The target is secreted Ly-6/uPAR domain-containing protein 2 from foxes (Vulpes), and the sequence used here may be just one domain of it. The site takes in strand residues such as K27, I48, T50, L61, T63 and Y67, along with a helical stretch at T75 and L76 and the loop that follows.

Target sequence: MRLLLGLLLAAALSLEPARALSCHQCKGFGGCLHPSTCPWGSNYCVSIATRVPFSVIDMPLVTKSCYSGCPDIATLGLGPHVSIVCCQFSLCNTD

The binder is a nanobody, with this starting sequence: EVQLVESGGGVVQPGGSLRLSCVASRINVEMSLMAWYRQTPGNQRDWLATILFAGVTNYADSVKGRFTVSRDNAKNTVYLQMNSLRPEDTALYYCRDAFTNYWGQGTLVTVSS

Modelled complex:
């Protein structure tokens, strides 16, 4: 009884689930903040900033979300008007 | 899990046009970074076009002016309009969600007389 109970307690302590990543998920000119829990399998918080063609707003549009990877900008042909910032801590994708 | 299904490939004569479709499941194409690639046998996939939120696009020099990428957010679908097709455009065409690094199965485009 005591040994089985000790094994169950040790197993419970060692079976803590991986914490779900939380990221800002939002879109806004100049930036935004909106904390949200990511779907399981997300490894990164990401912030993407780009200038919108033909926009009267002279600020970059910032989109933030959860993602499973951080894309290599060089493989996507993105121009100098687009920036991508990735990080791996909850809510790290601030402005 | 993410699924990307390409369609609209076929056989077309030089100078012709095709519109490819990429229907996405379990991702939001509006909030993602979607791209088109093509591949000939024995070669790496070549990047063609990228579309991101707010309709911002960029193109490889080899297709600029002939290909147009667009998106229908209500249908969660990305399109590649290919005009003035040439035999060298013959390839297997893929769409990609760059953030999840998912690829579709591809759709074949053949340009020959």
């Amino acid at each position: 009884m005591r040994l089985l109970l000790g094994l169950l307690l040790a197993a419970a302590l060692s079976l803590e689930p991986a914490r779900a990543l939380s990221c800002h998920q939002c879109k806004g000119f100049g930036g935004c903040l909106h904390p949200s829990t990511c779907p399981w399998g997300s490894n990164y918080c990401v912030s993407i900033a780009t200038r919108v063609p033909f926009s009267v707003i002279d600020m970059p549009l910032v989109t933030k979300s959860c993602y499973s990877g951080c894309p290599d900008i060089a493989t996507l042909g993105l121009g100098p008007h687009v920036s991508i910032v990735c990080c791996q801590f909850s809510l790290c994708n601030t402005d | 899990e993410v699924q990307l299904v390409e369609s609209g490939g076929g056989v077309v004569q030089p100078g012709g046009s095709l519109r490819l479709s990429c229907v996405a499941s379990r991702i939001n194409v509006e909030m993602s970074l979607m791209a088109w690639y093509r591949q000939t046998p024995g070669n790496q996939r070549d990047w063609l076009a990228t579309i991101l939120f707010a309709g911002v696009t960029n193109y490889a020099d080899s297709v600029k002016g002939r290909f147009t990428v667009s998106r229908d957010n209500a249908k969660n679908t990305v399109y590649l309009q290919m005009n003035s097709l040439r035999p060298e455009d013959t390839a297997l065409y893929y769409c990609r969600d760059a953030f999840t690094n998912y690829w579709g199965q591809g759709t074949l485009v053949t340009v020959s007389s």

Both chains are numbered sequentially, without an antibody numbering scheme. All structures and all changes in binding described here are computed, and none has been confirmed by measurement. Each step alters the current lead, which at first is the starting design.

The first step combines F53R in the binder's CDR2 with F99I in CDR3, and predicted affinity is lower. In the starting design, F53 lies against the target's I48, T50, L61 and T63, while F99 covers V46, I48, Y67 and P71. The variant cannot be placed reliably, so its contacts are unknown. A charged arginine may be a poor match for a largely nonpolar patch, but the two changes cannot be separated. Neither is kept.

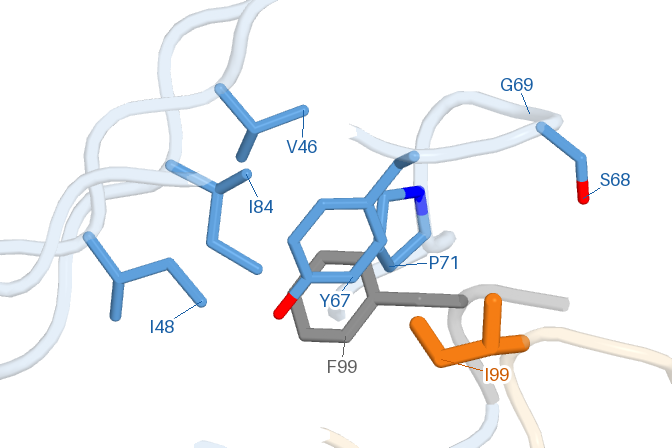
F99I near target V46, I48, Y67 and P71, with the old side chain in gray, the new one in orange and target residues in blue. Dashes in these pictures mark polar contacts in a single prediction; a bond that most other predictions lack is treated as absent in the text.

F99S on its own scores above the starting design. Serine gives up the ring's contacts with target V46, I48 and P71 but still touches Y67, and its backbone hydrogen bond is to S68 where phenylalanine's was to G69. Elsewhere, binder L52 picks up target L78, and binder M31 loses a hydrogen bond to Y67. A small residue may let CDR3 settle more comfortably along the target's backbone. This design becomes the current lead.

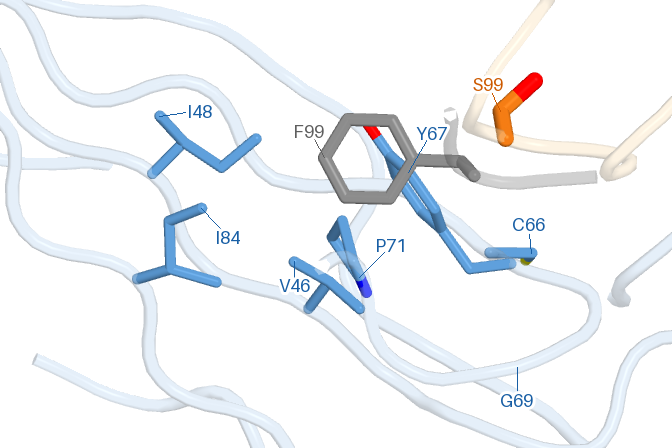
F99S beside target V46, I48, Y67, G69 and P71.

With L52V in CDR2 and N101H in CDR3, predicted affinity falls. The shorter valine holds on to target V82 but no longer reaches L78. Histidine rests against target G69, whereas asparagine only grazed S68. The binder's T50 and A54 also lose their packing on target L78 and V52, respectively. Looser CDR2 packing could explain the result, though neither change is tested alone, and both are dropped.

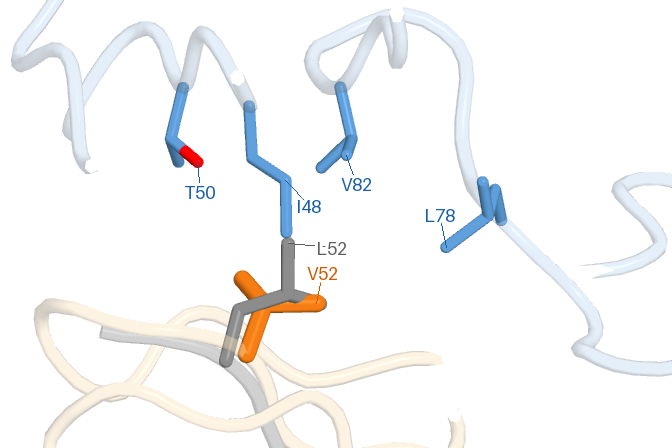
L52V with target I48, T50, L78 and V82.

Next is S99M, which scores below the current lead. Methionine recovers the contacts that phenylalanine had with target V46, I48, Y67 and P71, but lacks serine's backbone hydrogen bond to S68. Since serine outranks both larger residues, backbone pairing appears to matter more here than covering the hydrophobic patch. S99 stays.

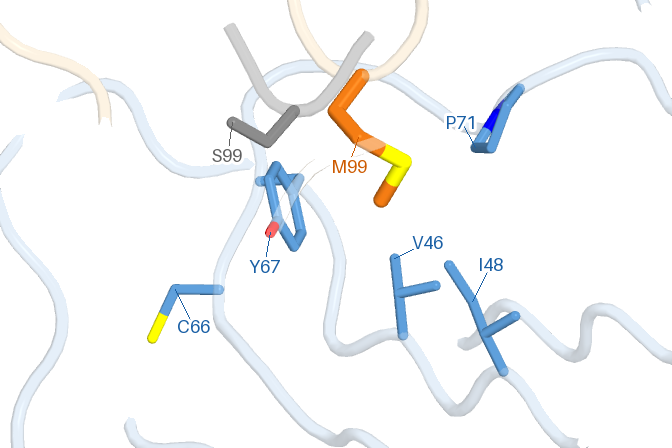
S99M among target V46, I48, C66, Y67 and P71.

Two neighboring CDR2 changes, L52I and F53H, together raise predicted affinity. Isoleucine keeps target V82 and trades L78 for T50. Histidine retains phenylalanine's packing on target I48 and T63, adds L61, and forms hydrogen bonds to the backbones of I48 and L61. Its ring nitrogens can satisfy polar strand atoms as a phenyl ring cannot, which plausibly contributes. Binder M31 gains a backbone hydrogen bond to target T63, while framework Y37 and W47 lose their bonds to the target's helix. Both changes are carried forward.

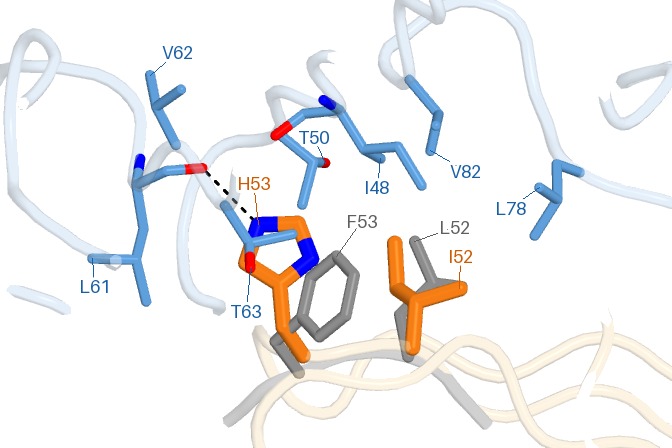
F53H and L52I against target I48, T50, L61, T63, L78 and V82.

H53Y alone scores far below the current lead. Tyrosine still lies on target L61 and T63, but loses the I48 contact and both of histidine's hydrogen bonds. The bond from binder M31 to T63 goes too, and the return of the framework bonds to the helix does not compensate. The position seems to need a compact ring with polar atoms in the ring itself, so H53 remains.

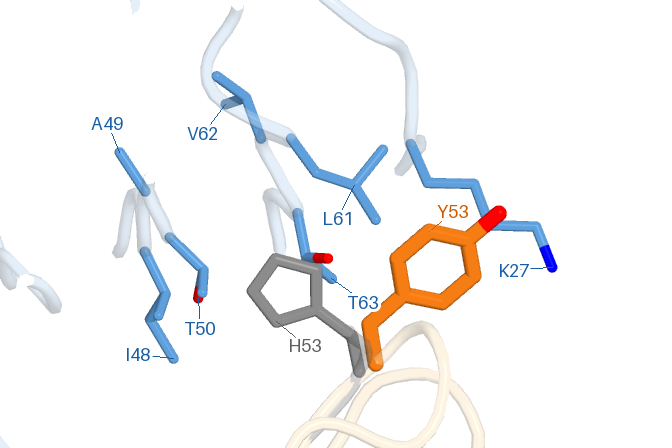
H53Y near target K27, I48, L61 and T63.

Pairing N58D in CDR2 with T100I in CDR3 makes predicted affinity much lower. Asparagine sat against target G77 and hydrogen-bonded to its backbone, while aspartate only brushes G77, L78 and H81. Position 100 goes from a faint contact with target S68 to no consistent contact. The binder also shifts, and its H53 loses the packing on I48 and the bond to L61. Aspartate cannot donate a hydrogen bond as an amide does, which may be part of the cause. The pair is discarded.

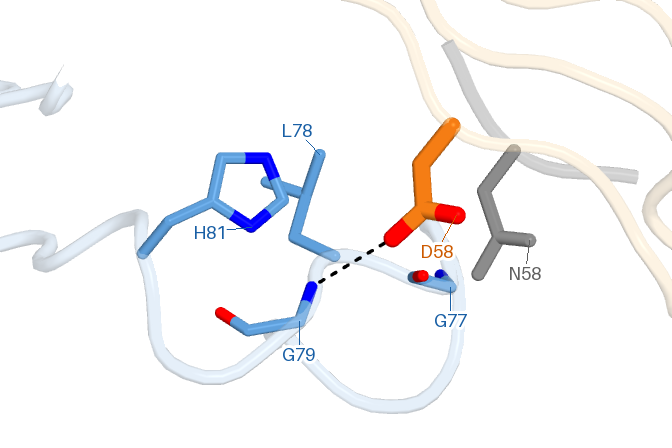
N58D beside target G77, L78, G79 and H81.

L33F, in CDR1, scores well below the current lead. Leucine rests on target L76, but with phenylalanine the model finds no dependable binding arrangement. A rigid, bulkier ring may simply not fit beside the helix, although there are no new contacts to confirm this. The lead keeps its leucine.

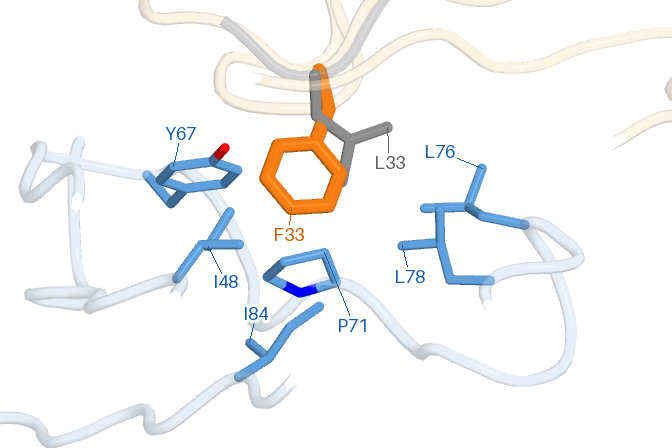
L33F laid onto the earlier design's pose, with target I48, Y67, P71, L76 and L78.

Predicted affinity drops with T50S in CDR2 plus N101H. Serine preserves the hydrogen bond to the backbone of target L76 but loses the packing on L78, as might be expected without threonine's methyl group. Histidine makes fuller contact with target S68 than asparagine did. Binder W47 regains its bond to L76, while binder N58 loses its bond to G77. N101H has now appeared in two lower-scoring pairs, so the loss cannot be pinned on T50S. Neither is adopted.

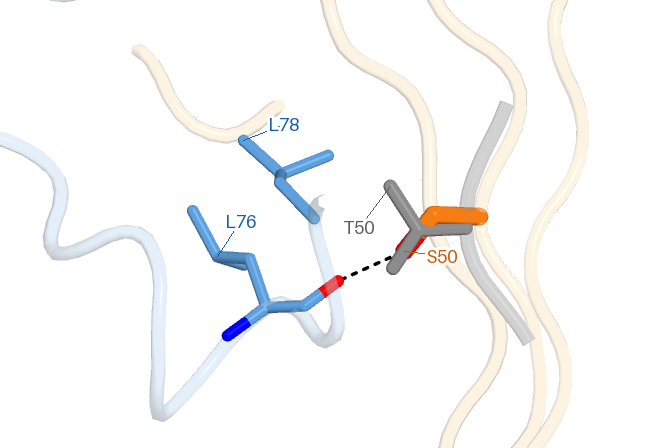
T50S next to target L76 and L78.

When L33F and T50S are combined, the design scores far below the current lead. The original residues both engage target L76, but this variant's placement is too uncertain to show what replaces those contacts. The result resembles L33F alone, suggesting that a smaller residue at binder position 50 does not make room for the ring. The lead is unchanged.

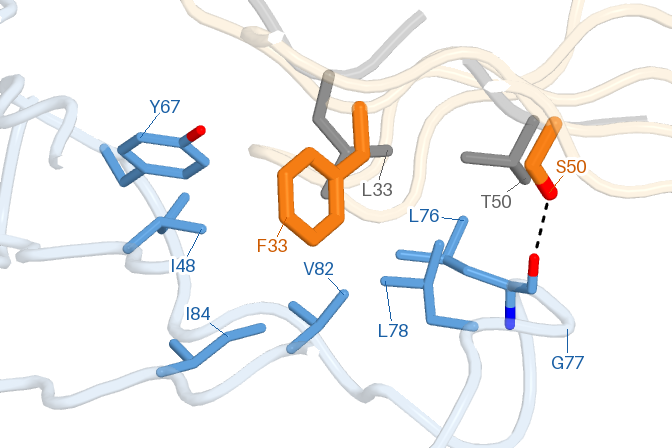
L33F and T50S with target I48, Y67, L76, G77 and L78.

E30K in CDR1, together with H53Y, sharply lowers predicted affinity. Binder E30 forms a salt bridge with target K27, whereas lysine brings a like charge and hardly meets it. Tyrosine touches target I48 and T63 but again lacks histidine's hydrogen bonds. The charge reversal is chemically unfavorable, yet H53Y alone already causes a large drop, so the share due to E30K is unknown. Both are set aside.

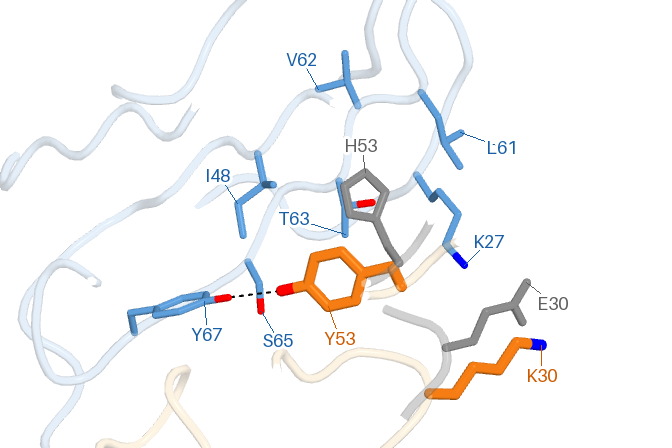
H53Y and E30K near target K27, I48, L61 and T63.

The combination of L33V and N58Y scores above the current lead. Valine maintains the contact with target L76 using less bulk. Tyrosine gives up asparagine's hydrogen bond to target G77 but spreads across G77, L78 and G79, where glycines leave the backbone accessible to a flat ring. Binder W47 recovers its bond to L76 and binder H53 reaches K27, although binder I52 loses V82. Either change could be responsible, and both enter the lead.

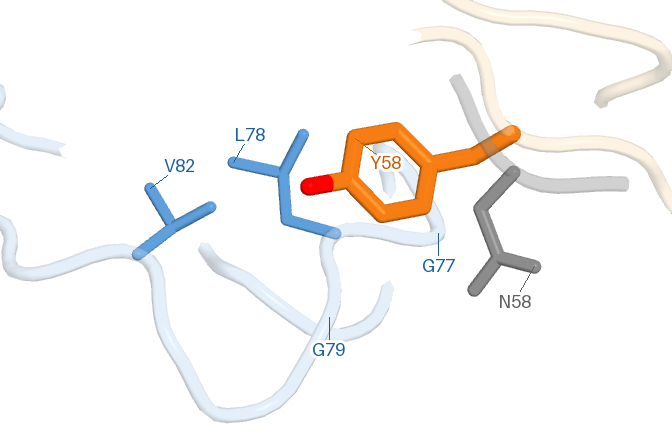
N58Y over target G77, L78, G79 and V82.

For Y58F with N101Q, predicted affinity is much lower. Phenylalanine keeps target L78 and G79 but exchanges G77 for V82. Glutamine, like asparagine, only skims target S68. Tyrosine's hydroxyl may help position the ring on the loop, but these modest contact differences do not explain so large a drop, and N101Q may contribute. Y58 and N101 stay.

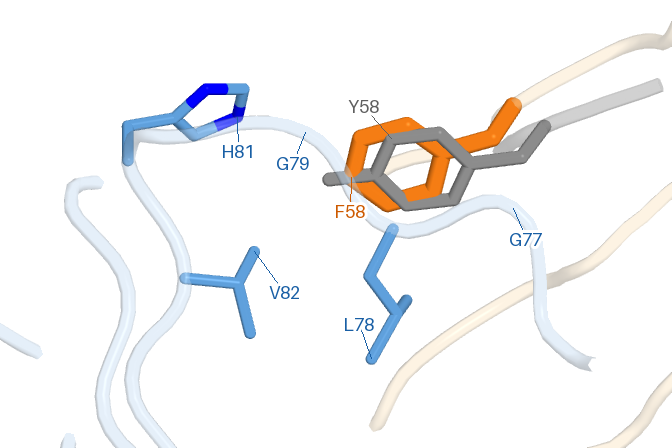
Y58F with target G77, L78, G79, H81 and V82.

E30D and I52D introduce two aspartates, and predicted affinity is higher. D30 keeps the salt bridge to target K27 and adds a backbone hydrogen bond to it. D52 touches target T50 as isoleucine did, and now hydrogen-bonds to it as well. Binder H53 gains a backbone bond to K27 and binder A54 settles on target T50 and L61, while binder M31 and V33 lose their packing on K27 and L76, respectively. Short polar side chains may draw the loops closer to the strands. The pair is kept, with the credit undivided.

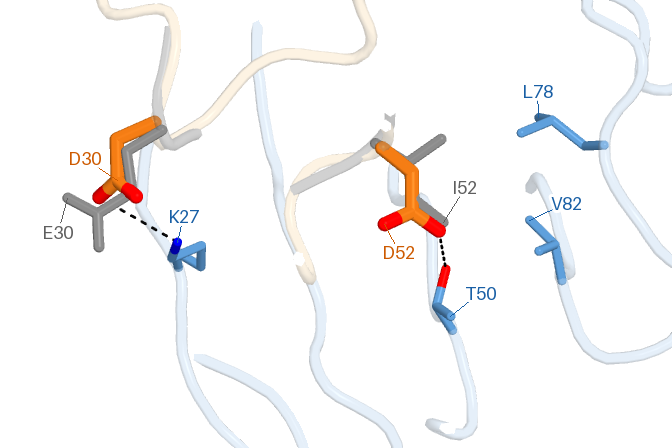
I52D and E30D with target K27, T50, L78 and V82.

H53Y with A54W scores far below the current lead. Tyrosine retains its hold on target K27 and T63 but loses the packing and hydrogen bonds at I48 and L61. Tryptophan reaches target K27, G28 and F29, keeping alanine's contact with L61 but not T50. The salt bridge from binder D30 and hydrogen bonds from binder M31 and D52 also disappear. The large rings probably disturb the polar network, though H53Y could account for the drop by itself. Neither is retained.

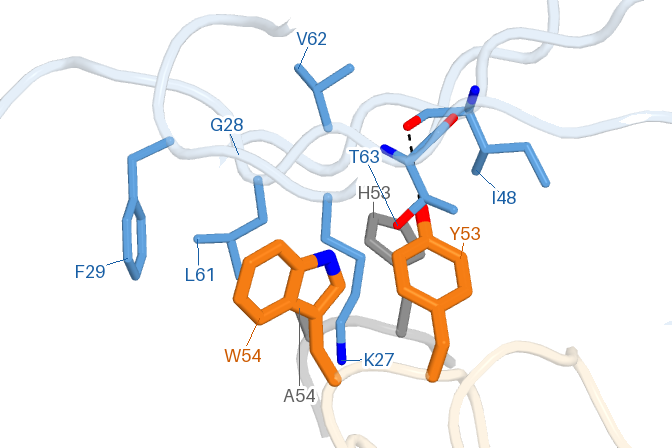
H53Y and A54W near target K27, G28, F29, I48, L61 and T63.

A35W, in CDR1, brings a large fall in predicted affinity. Alanine scarcely reaches target L76, and tryptophan does pack against it. However, binder D52 and A54 lose their packing on target T50, and binder H53 moves its packing from K27 to T50. Bulk beside the helix seems to push CDR2 out of position, so A35 stays.

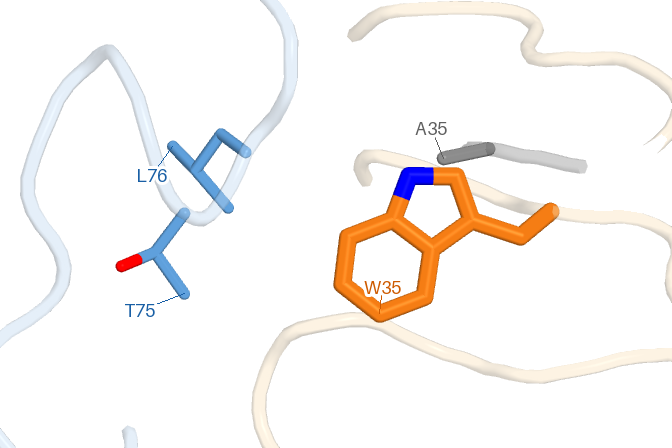
A35W beside target T75 and L76.

The best design overall is the lead produced by E30D and I52D. Relative to the start it carries E30D, L33V, L52D, F53H, N58Y and F99S. It scores far above the starting design, and its interface is modelled with confidence.

Final sequence: EVQLVESGGGVVQPGGSLRLSCVASRINVDMSVMAWYRQTPGNQRDWLATIDHAGVTYYADSVKGRFTVSRDNAKNTVYLQMNSLRPEDTALYYCRDASTNYWGQGTLVTVSS

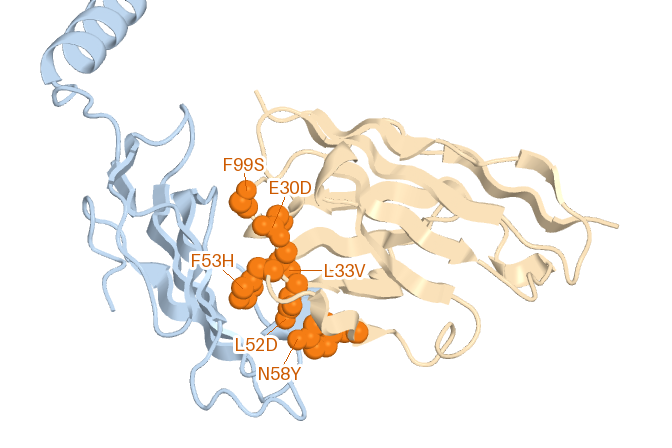
The final complex, with the target in pale blue, the binder in pale orange and the side chains that differ from the start as orange spheres.

Against the target's strands, the predictions favor compact residues that make hydrogen bonds. The clearest case is histidine at binder position 53, which bonds to the backbones of target I48 and L61. The favored design surrounds it with an acidic residue at 30 for target K27, an aspartate at 52 for target T50, and an alanine at 54. A small serine at 99 pairs with the backbone of target S68.

At the target's helix and loop, binder Y37, W47 and T50 bond to the backbone at T75 and L76, and binder A98 packs against L76. The preferred tyrosine at 58 covers target G77 to G79 and, in the final model, hydrogen-bonds to H81.

The predictions argue against large aromatics at binder positions 33 and 35, tyrosine at 53, and large hydrophobic residues at 99. Evidence against lysine at 30, aspartate or phenylalanine at 58, and changes at 101 is weaker, since it comes only from paired changes. Extra hydrophobic contact is not favored when it comes at the expense of the close polar fit.